An arginine on a loop of the large ribosomal subunit protein uL11, from the endosymbiont GvMRE of Glomus versiforme, marked one end of the site considered here. The rest of the site combined small loop residues with helices bearing hydrophobic side chains and lysines. The starting design was a 93-residue minibinder that laid two helices across this surface.

Target sequence: MQKKLRKSSFQLPCGQARPGQKLASLGKIMGRFCQEFNNETKEIESWKIVNVKIKVFSDGNFKFDVKGRVTSDLIKRAAGEKKTISQEELKKIAEMKLPYLNTDNLEKAQKTIAGTARSAGIKIEH

Starting binder: SNDPLARAARQARHIRDMEAFQRRHDALKARYGDRLARVLRQMVRAMEAGDNSAAGRRLKRRLVRQFNEIEALTKAADAQYPRRLNEFNRLMQ

The two are predicted to dock like this:
């Protein structure tokens, strides 16, 4: 059996791994690894850095294991304060949109609008 | 082809191209986020004003329309990324 094993280690943000030169050693499996890593880590706190150990086999298969957290090294997404809205502001926006939605549930409207806002890079404060 | 050096060069090119796409995609989403943030602020102000006149109702309808337009653009941009990633995966084979 000539199945050769390559090992790599990275520090990667949960749910936020993307193809790039830092992952070049992964070669052809780079994009698939990013997809699987993001899917497995998306429910962990977003942007939290984790250590990842990856075994890449010569047949193109890979396995990875998420090891411990890197303490406190938050990725600085942008300098200074960015786009934010409060929970009270979110409620007002939801009240304005509620007549145009297929729900009469304000809490569902707030969740939907919060999802749109987060997708556009807007932070919801408490 | 099967030449390891040629394969490595092709993969490096595809990685550079993917990084360029990611920069353009990030910029596009940032522009949509900036526009949405402005619309959200206007929506909050319109609700705080409490103007139930015909003019106030027209303003709220316009703001909801603007929200919906930016939401659609953001969703379209979000859908772009997984399609491009699938293409990247094919090219890296």
């Amino acid at each position: 059996m000539q199945k050769k094993l390559r090992k790599s280690s990275f520090q990667l943000p949960c749910g936020q791994a993307r193809p790039g030169q830092k992952l070049a050693s992964l070669g052809k499996i780079m994009g698939r690894f990013c997809q699987e890593f993001n899917n497995e880590t998306k429910e962990i706190e977003s942007w939290k850095i984790v250590n990842v150990k990856i075994k890449v086999f010569s047949d193109g298969n890979f396995k990875f294991d998420v090891k411990g957290r890197v303490t406190s090294d938050l990725i600085k997404r942008a300098a200074g304060e960015k786009k934010t809205i409060s929970q009270e502001e979110l409620k007002k926006i939801a009240e304005m949109k509620l007549p145009y939605l297929n729900t009469d549930n304000l809490e569902k409207a707030q969740k939907t609008i919060a999802g749109t806002a987060r997708s556009a890079g807007i932070k919801i404060e408490h | 082809s099967n030449d390891p050096l040629a394969r490595a060069a092709r993969q490096a090119r595809h990685i550079r191209d993917m990084e360029a796409f990611q920069r353009r995609h990030d910029a596009l989403k940032a522009r949509y986020g900036d526009r949405l943030a402005r619309v959200l602020r206007q929506m909050v102000r319109a609700m705080e004003a409490g103007d139930n006149s015909a003019a106030g109702r027209r303003l709220k309808r316009r703001l909801v329309r603007q929200f919906n337009e930016i939401e659609a653009l953001t969703k379209a941009a979000d859908a772009q990324y997984p399609r491009r990633l699938n293409e990247f995966n094919r090219l890296m084979q």

All structures and binding changes were computed from modelled interfaces, and none was measured. Each mutant was made from the best design so far, called the template, and compared with it.

The first mutation was E19D, in the binder's first helix. E19 lay against target G20 and hydrogen-bonded to the backbone of Q21. The mutation pushed predicted binding downward, and it was discarded. D19 made no lasting contact, probably because aspartate is one methylene shorter. Elsewhere, binder Y81 left target R18 and binder I15 reached target A24.

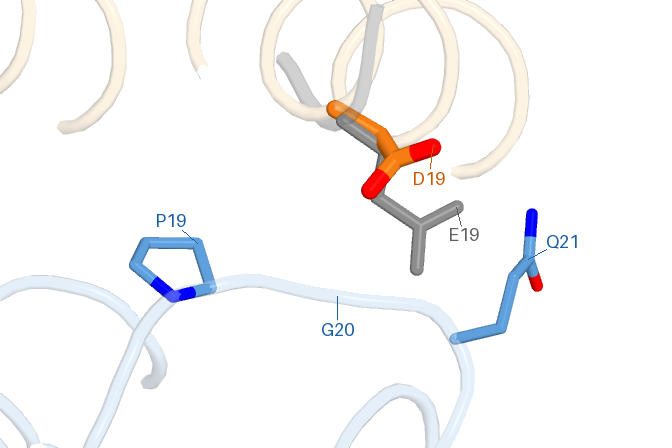
E19D beside target P19, G20 and Q21, with the old side chain gray, the new one orange and the target blue. Here and below, any dashes link polar atoms that lie close in one sampled model; a bond that most other predictions lack is treated as absent in the text.

D26I+L63M+F67Y altered both helices. D26 formed a salt bridge with target R18, L63 grazed M96, and F67 rested on K97, I113 and T116. In the model, the combination appeared to compromise binding. I26 still touched R18 but could not pair with its charge, Y67 lost T116, and M63 remained peripheral. Either loss could have contributed, and the template stayed unchanged.

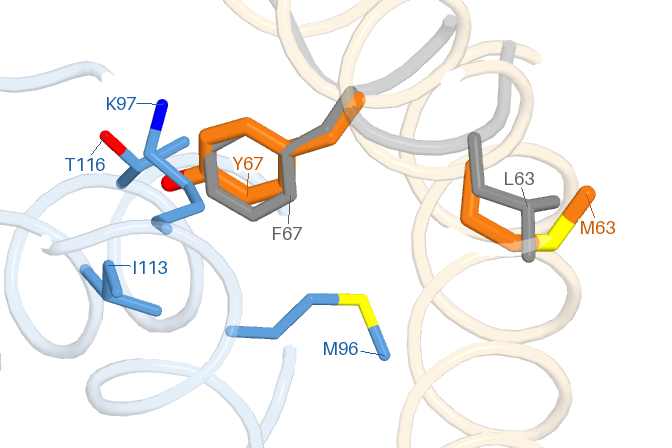
F67Y and L63M with target M96, K97, I113 and T116.

E71Q removed a charge from the second helix, where E71 packed against target T116 and hydrogen-bonded to it. Next to the template, this mutant was predicted to bind about equally well, and it was not adopted. Q71 kept both interactions, suggesting that a neutral amide served the threonine as well as a carboxylate did.

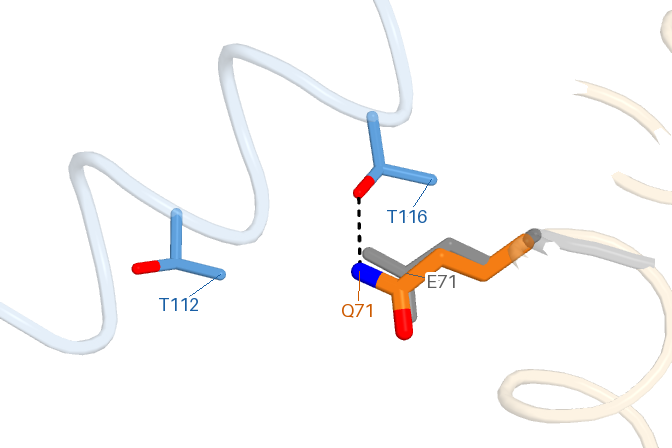
E71Q near target T112 and T116.

Q22L+L36I+L40Q changed three residues of the first helix. Q22 lay on target R18 and hydrogen-bonded to the P19 backbone, while L36 touched I122 and L40 touched I85 and I93. The mutations moved predicted binding little, and the template stood. L22 kept only the packing on R18, I36 and Q40 disengaged, and the binder shifted. The contacts did not explain why so much loss cost so little.

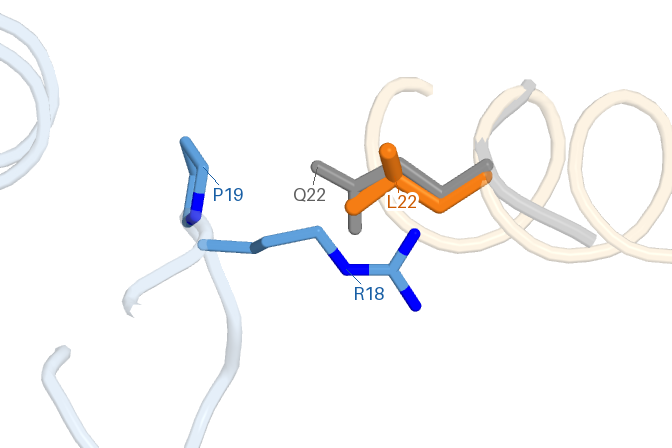
Q22L beside target R18 and P19.

D34A removed the first-helix carboxylate that formed a salt bridge with target K83. By calculation it appeared neutral, and D34 was retained. A34 only brushed the lysine. The bridge was probably worth little, as is common where water competes for both charges.

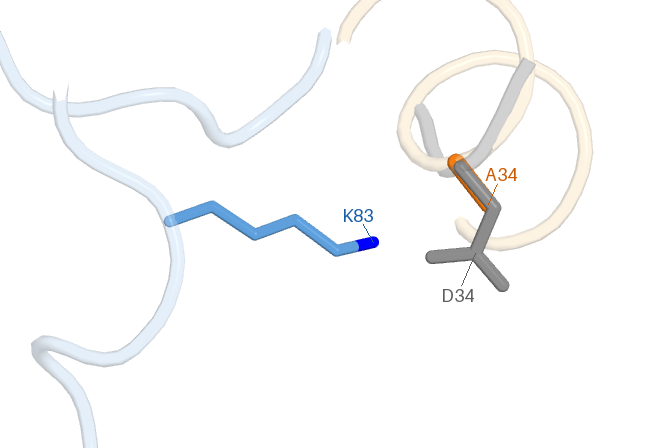
D34A beside target K83.

K29R+G33A+D34E probed the same region. K29 hydrogen-bonded to the backbone of target S119, G33 lay loosely by K83, A120 and I122, and D34 paired with K83. The mutant was expected to bind about as well as the template, which remained in place. R29 preserved the backbone bond, A33 added no firm contact, and E34 lost the bridge, again suggesting that this ion pair was dispensable.

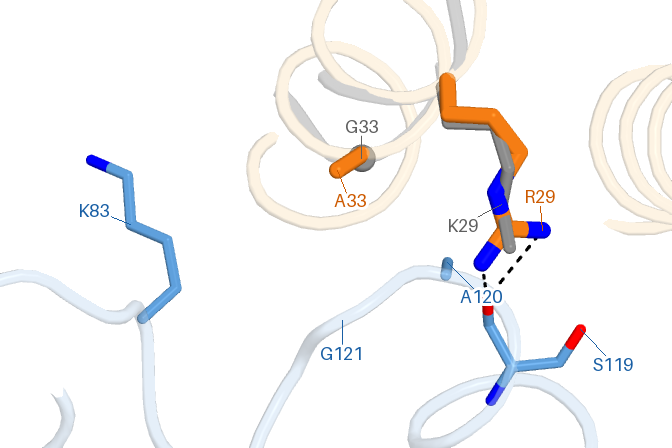
K29R and G33A with target K83, S119, A120 and G121.

Q11W+M47D+E48H altered both ends of the first helix. Q11 skimmed target G27 and K28, M47 packed against K92 and M96, and E48 formed a salt bridge with K92. Predicted binding stayed roughly level, so the mutations were dropped. W11 settled on G27 and K28, while D47 gave up M96 and took over the bridge that H48 no longer made. Gains and losses may have cancelled.

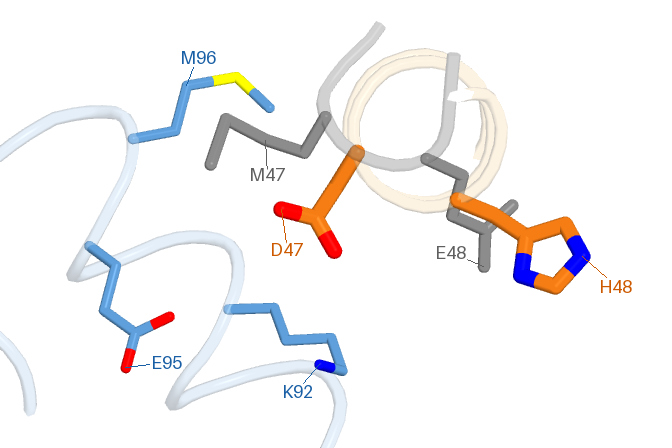
M47D and E48H near target K92, E95 and M96.

T74I replaced a second-helix threonine that rested on target S119 and A120. It appeared neutral in the model and was not kept. I74 touched only A120, while binder I15 gained target A24 and binder L40 lost target I85. The extra hydrophobic bulk apparently found no pocket to fill.

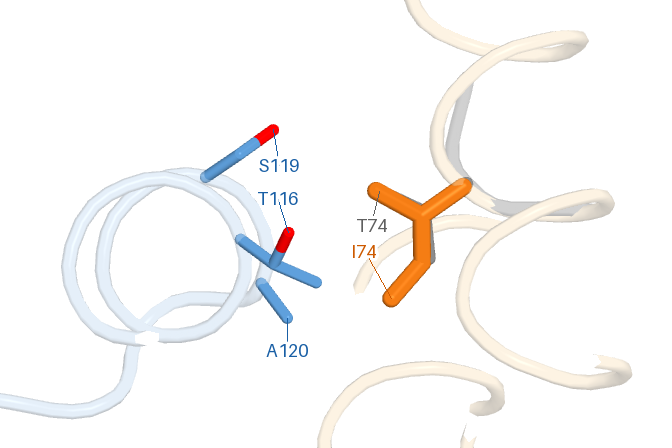
T74I with target T116, S119 and A120.

R16K exchanged basic residues in the first helix, where R16 only just reached target Q21. The mutant was predicted to match the template, which was retained. K16 made no persistent contact, so there had probably been little to lose at this position.

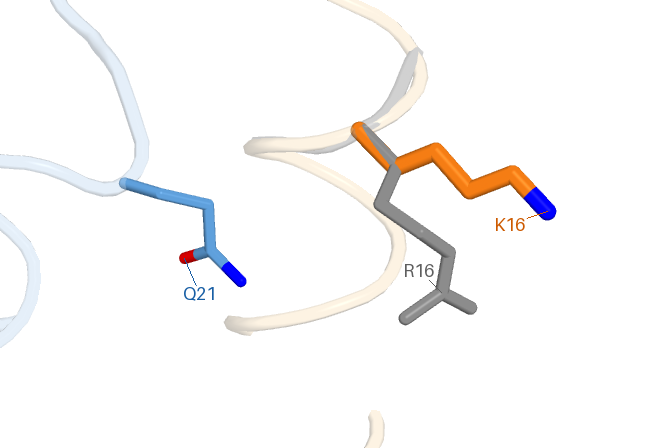
R16K near target Q21.

D26E lengthened the binder's salt-bridge partner for target R18 while preserving its charge. The mutation drove computed binding down and was rejected. E26 still formed the bridge, so the contacts alone did not account for the result. The longer, more flexible side chain may have paired with poorer geometry or at a greater entropic cost.

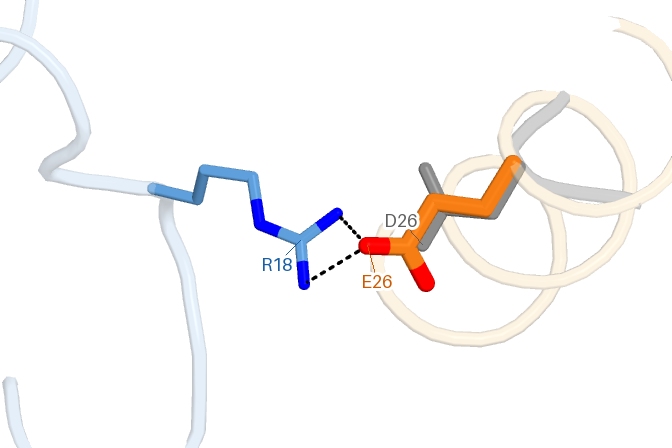
D26E beside target R18.

In E19D+N86M+F88V, the residues replaced were E19, on target G20 and Q21; N86, hydrogen-bonded to Q35; and F88, spread over P19, M30 and G31. The set appeared to be neutral for predicted binding, and the template stayed. D19 and M86 made only glancing contacts, and V88 kept just P19. Binder M47 gained target E95, and binder Y81 bonded to the backbone of target A17, but other contacts were lost. Since E19D alone had been unfavorable, its cost apparently depended on context.

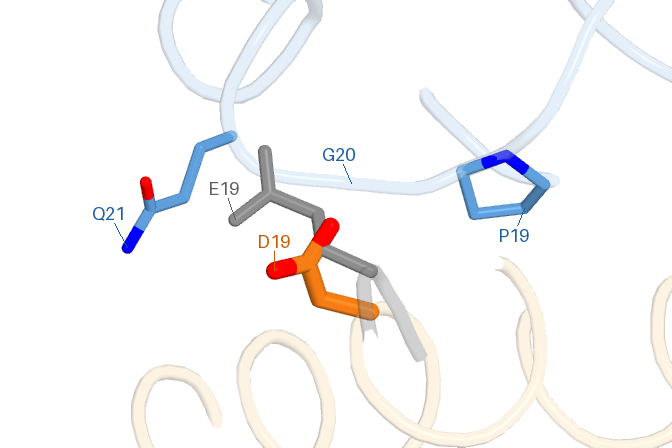
E19D with target P19, G20 and Q21.

Q11Y+Q22E+F88D also addressed this end of the site. Q11 lay at the edge of target G27 and K28, Q22 engaged R18 and P19, and F88 covered P19, M30 and G31. The mutant was predicted to bind far worse than the template and was discarded. The binder moved, Y11 and D88 lost touch with the target, and E22 merely grazed I49. A plausible cause was the charge of D88 facing a nonpolar patch that had tolerated valine, although no mutant isolated it.

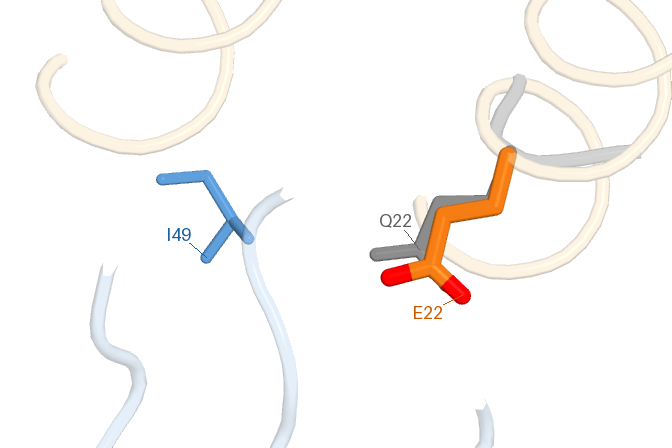
Q22E near target I49, with the old binder laid onto the new pose.

Q11F+R41K+N86M replaced Q11, loosely beside target G27 and K28; R41, which brushed T84; and N86, bonded to Q35. Together they left predicted binding about where it was, and none was carried forward. F11 packed on G27 and K28, as tryptophan had, while K41 and M86 made no stable contact. Any benefit from the ring may have been offset by the lost hydrogen bond.

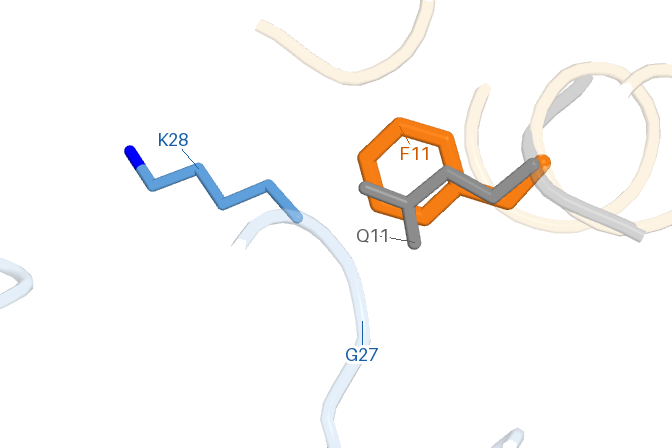
Q11F beside target G27 and K28.

A37Y enlarged a first-helix alanine that touched only target K83. In the model it appeared to boost binding, and the mutant became the template. Y37 packed against K83, T84 and I122 and hydrogen-bonded to the T84 backbone. Tyrosine probably suited these loops because its ring could cover nonpolar surface while the residue also satisfied a main-chain group. Binder I15 gained target A24 as well, but that had happened before without benefit.

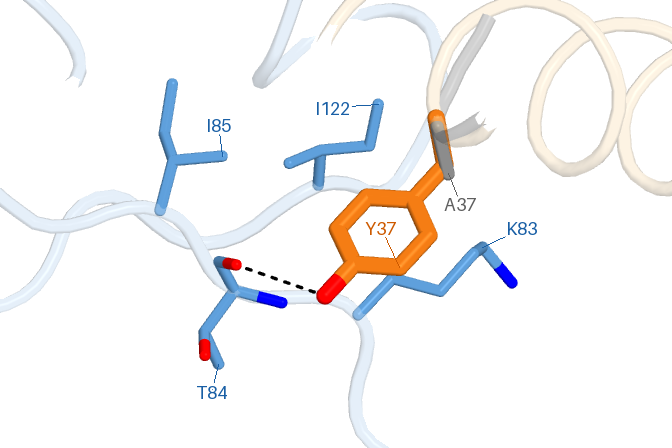
A37Y with target K83, T84, I85 and I122.

I70V+D78W+P82D was made in the second helix of this new template. D78 hydrogen-bonded to target S119, whereas I70 and P82 had no regular target partner. The mutant was predicted to bind better and became the template in turn. W78 bonded to the S119 backbone, binder K29 exchanged its own bond there for packing on target A120, and Y37 reached target I85. V70 and D82 stayed off the target. The indole may have seated the interface better, but removing a proline could also have relaxed the helix, so no single mutation could be credited.

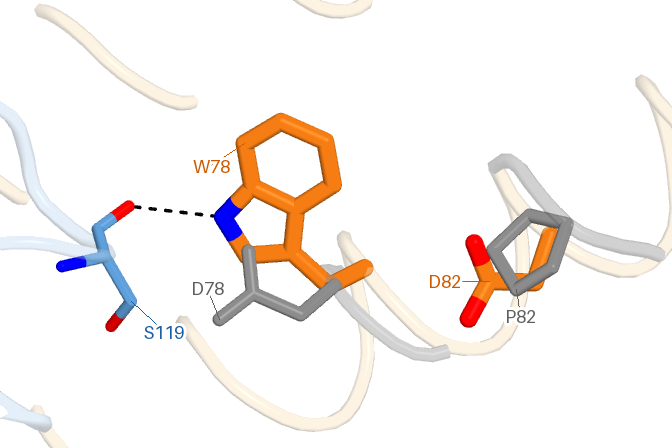
D78W and P82D with target S119.

D26Q put a neutral amide in place of the aspartate paired with target R18. It lowered predicted binding, and D26 was kept. Q26 hydrogen-bonded to the arginine but could not form a salt bridge. Together with the glutamate result, this suggested that the position needed both a negative charge and a short side chain.

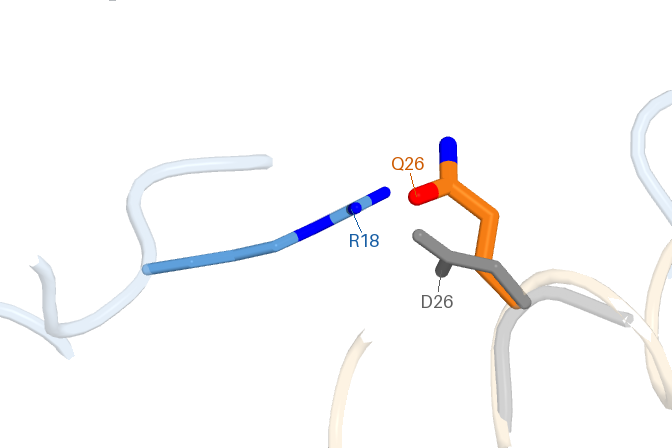
D26Q beside target R18.

A46D+E71Q+Q93E changed A46, at the fringe of target M96; E71, on T116; and the binder's terminal Q93, hydrogen-bonded to the backbone of target K28. By calculation, the set appeared to weaken binding, and it was rejected. D46 pressed against M96, Q71 kept its contacts, and E93 lost the backbone bond and only skimmed R32. Because E71Q alone had been neutral in the earlier template, the likelier causes were the charge beside methionine and the lost terminal bond.

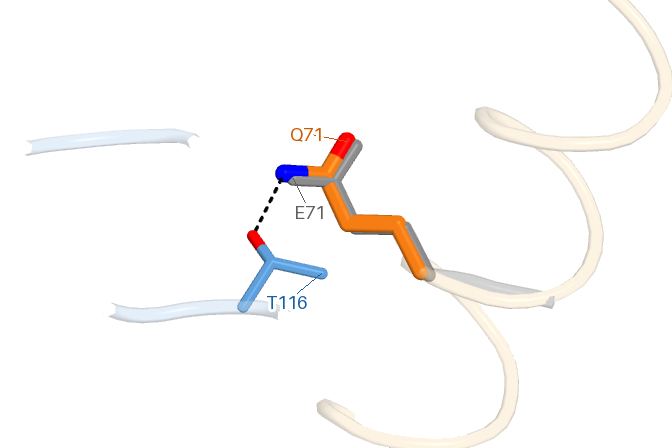
E71Q beside target T116.

H25F replaced a first-helix histidine that had no steady partner on the target. The mutant was expected to bind about as well as the template and was not adopted. F25 was equally remote, so its added hydrophobicity presumably had no target surface to act on.

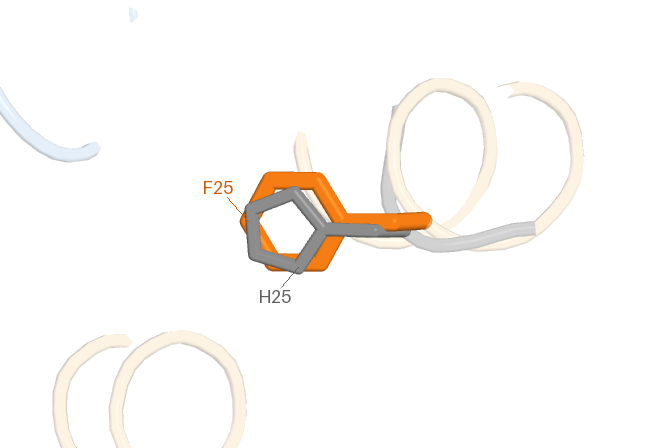
H25F, with no target residue close enough to be drawn.

K29N+V44E+E48P altered K29, which now rested on target A120; V44, on E89 and I93; and E48, paired with K92. The mutations pushed predicted binding downward, and the template was retained. N29 bonded to the S119 backbone and P48 lost contact. E44 formed a bridge with K92, but it left I93 and brought its charge close to target E89. That repulsion, the lost hydrophobic packing and proline's disruption of the helix were all plausible causes.

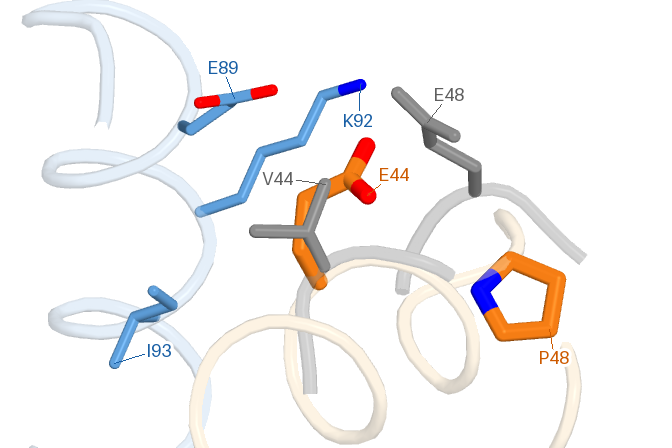
V44E and E48P near target E89, K92 and I93.

The best design overall was therefore A37Y+I70V+D78W+P82D. It was predicted to bind better than the starting design, with a confidently modelled interface.

Final binder: SNDPLARAARQARHIRDMEAFQRRHDALKARYGDRLYRVLRQMVRAMEAGDNSAAGRRLKRRLVRQFNEVEALTKAAWAQYDRRLNEFNRLMQ

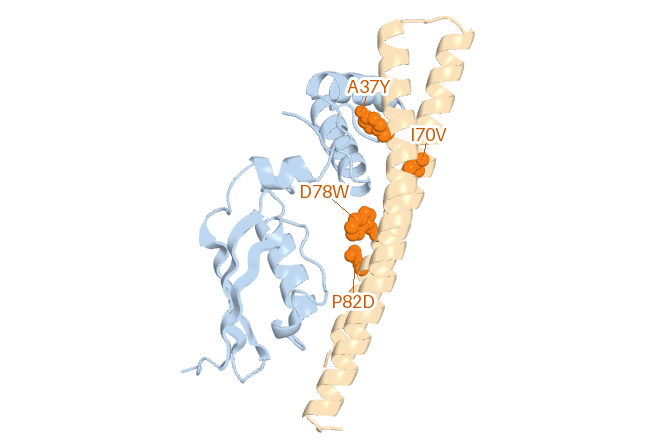
The final complex, with the target pale blue, the binder pale orange and the side chains that differ from the start shown as orange spheres.

For this target, the predictions favored a short acidic residue at binder position 26, opposite target R18, and a tyrosine at 37 to cover the K83 to I85 loop and I122. They also favored tryptophan at 78, against the S119 backbone, though only as tested together with V70 and D82. Glutamate was preferred to aspartate at 19 when changed alone, and either glutamate or glutamine served at 71, opposite T116.

The modelled hydrophobic contacts came largely from binder L40, M43, V44, M47, V64 and F67 on the target surface around I93, M96, K97 and I113, and from binder I15, M18 and F88 around target P19 and M30. Not all were tested, and some tolerated replacement in combination. The predictions argued against lengthening or neutralizing D26 and, less directly, against acids at 44, 46 and 88, beside nonpolar surface or like charge. They offered little reward for preserving the ion pair with target K83 or for adding hydrophobic residues that did not reach the target.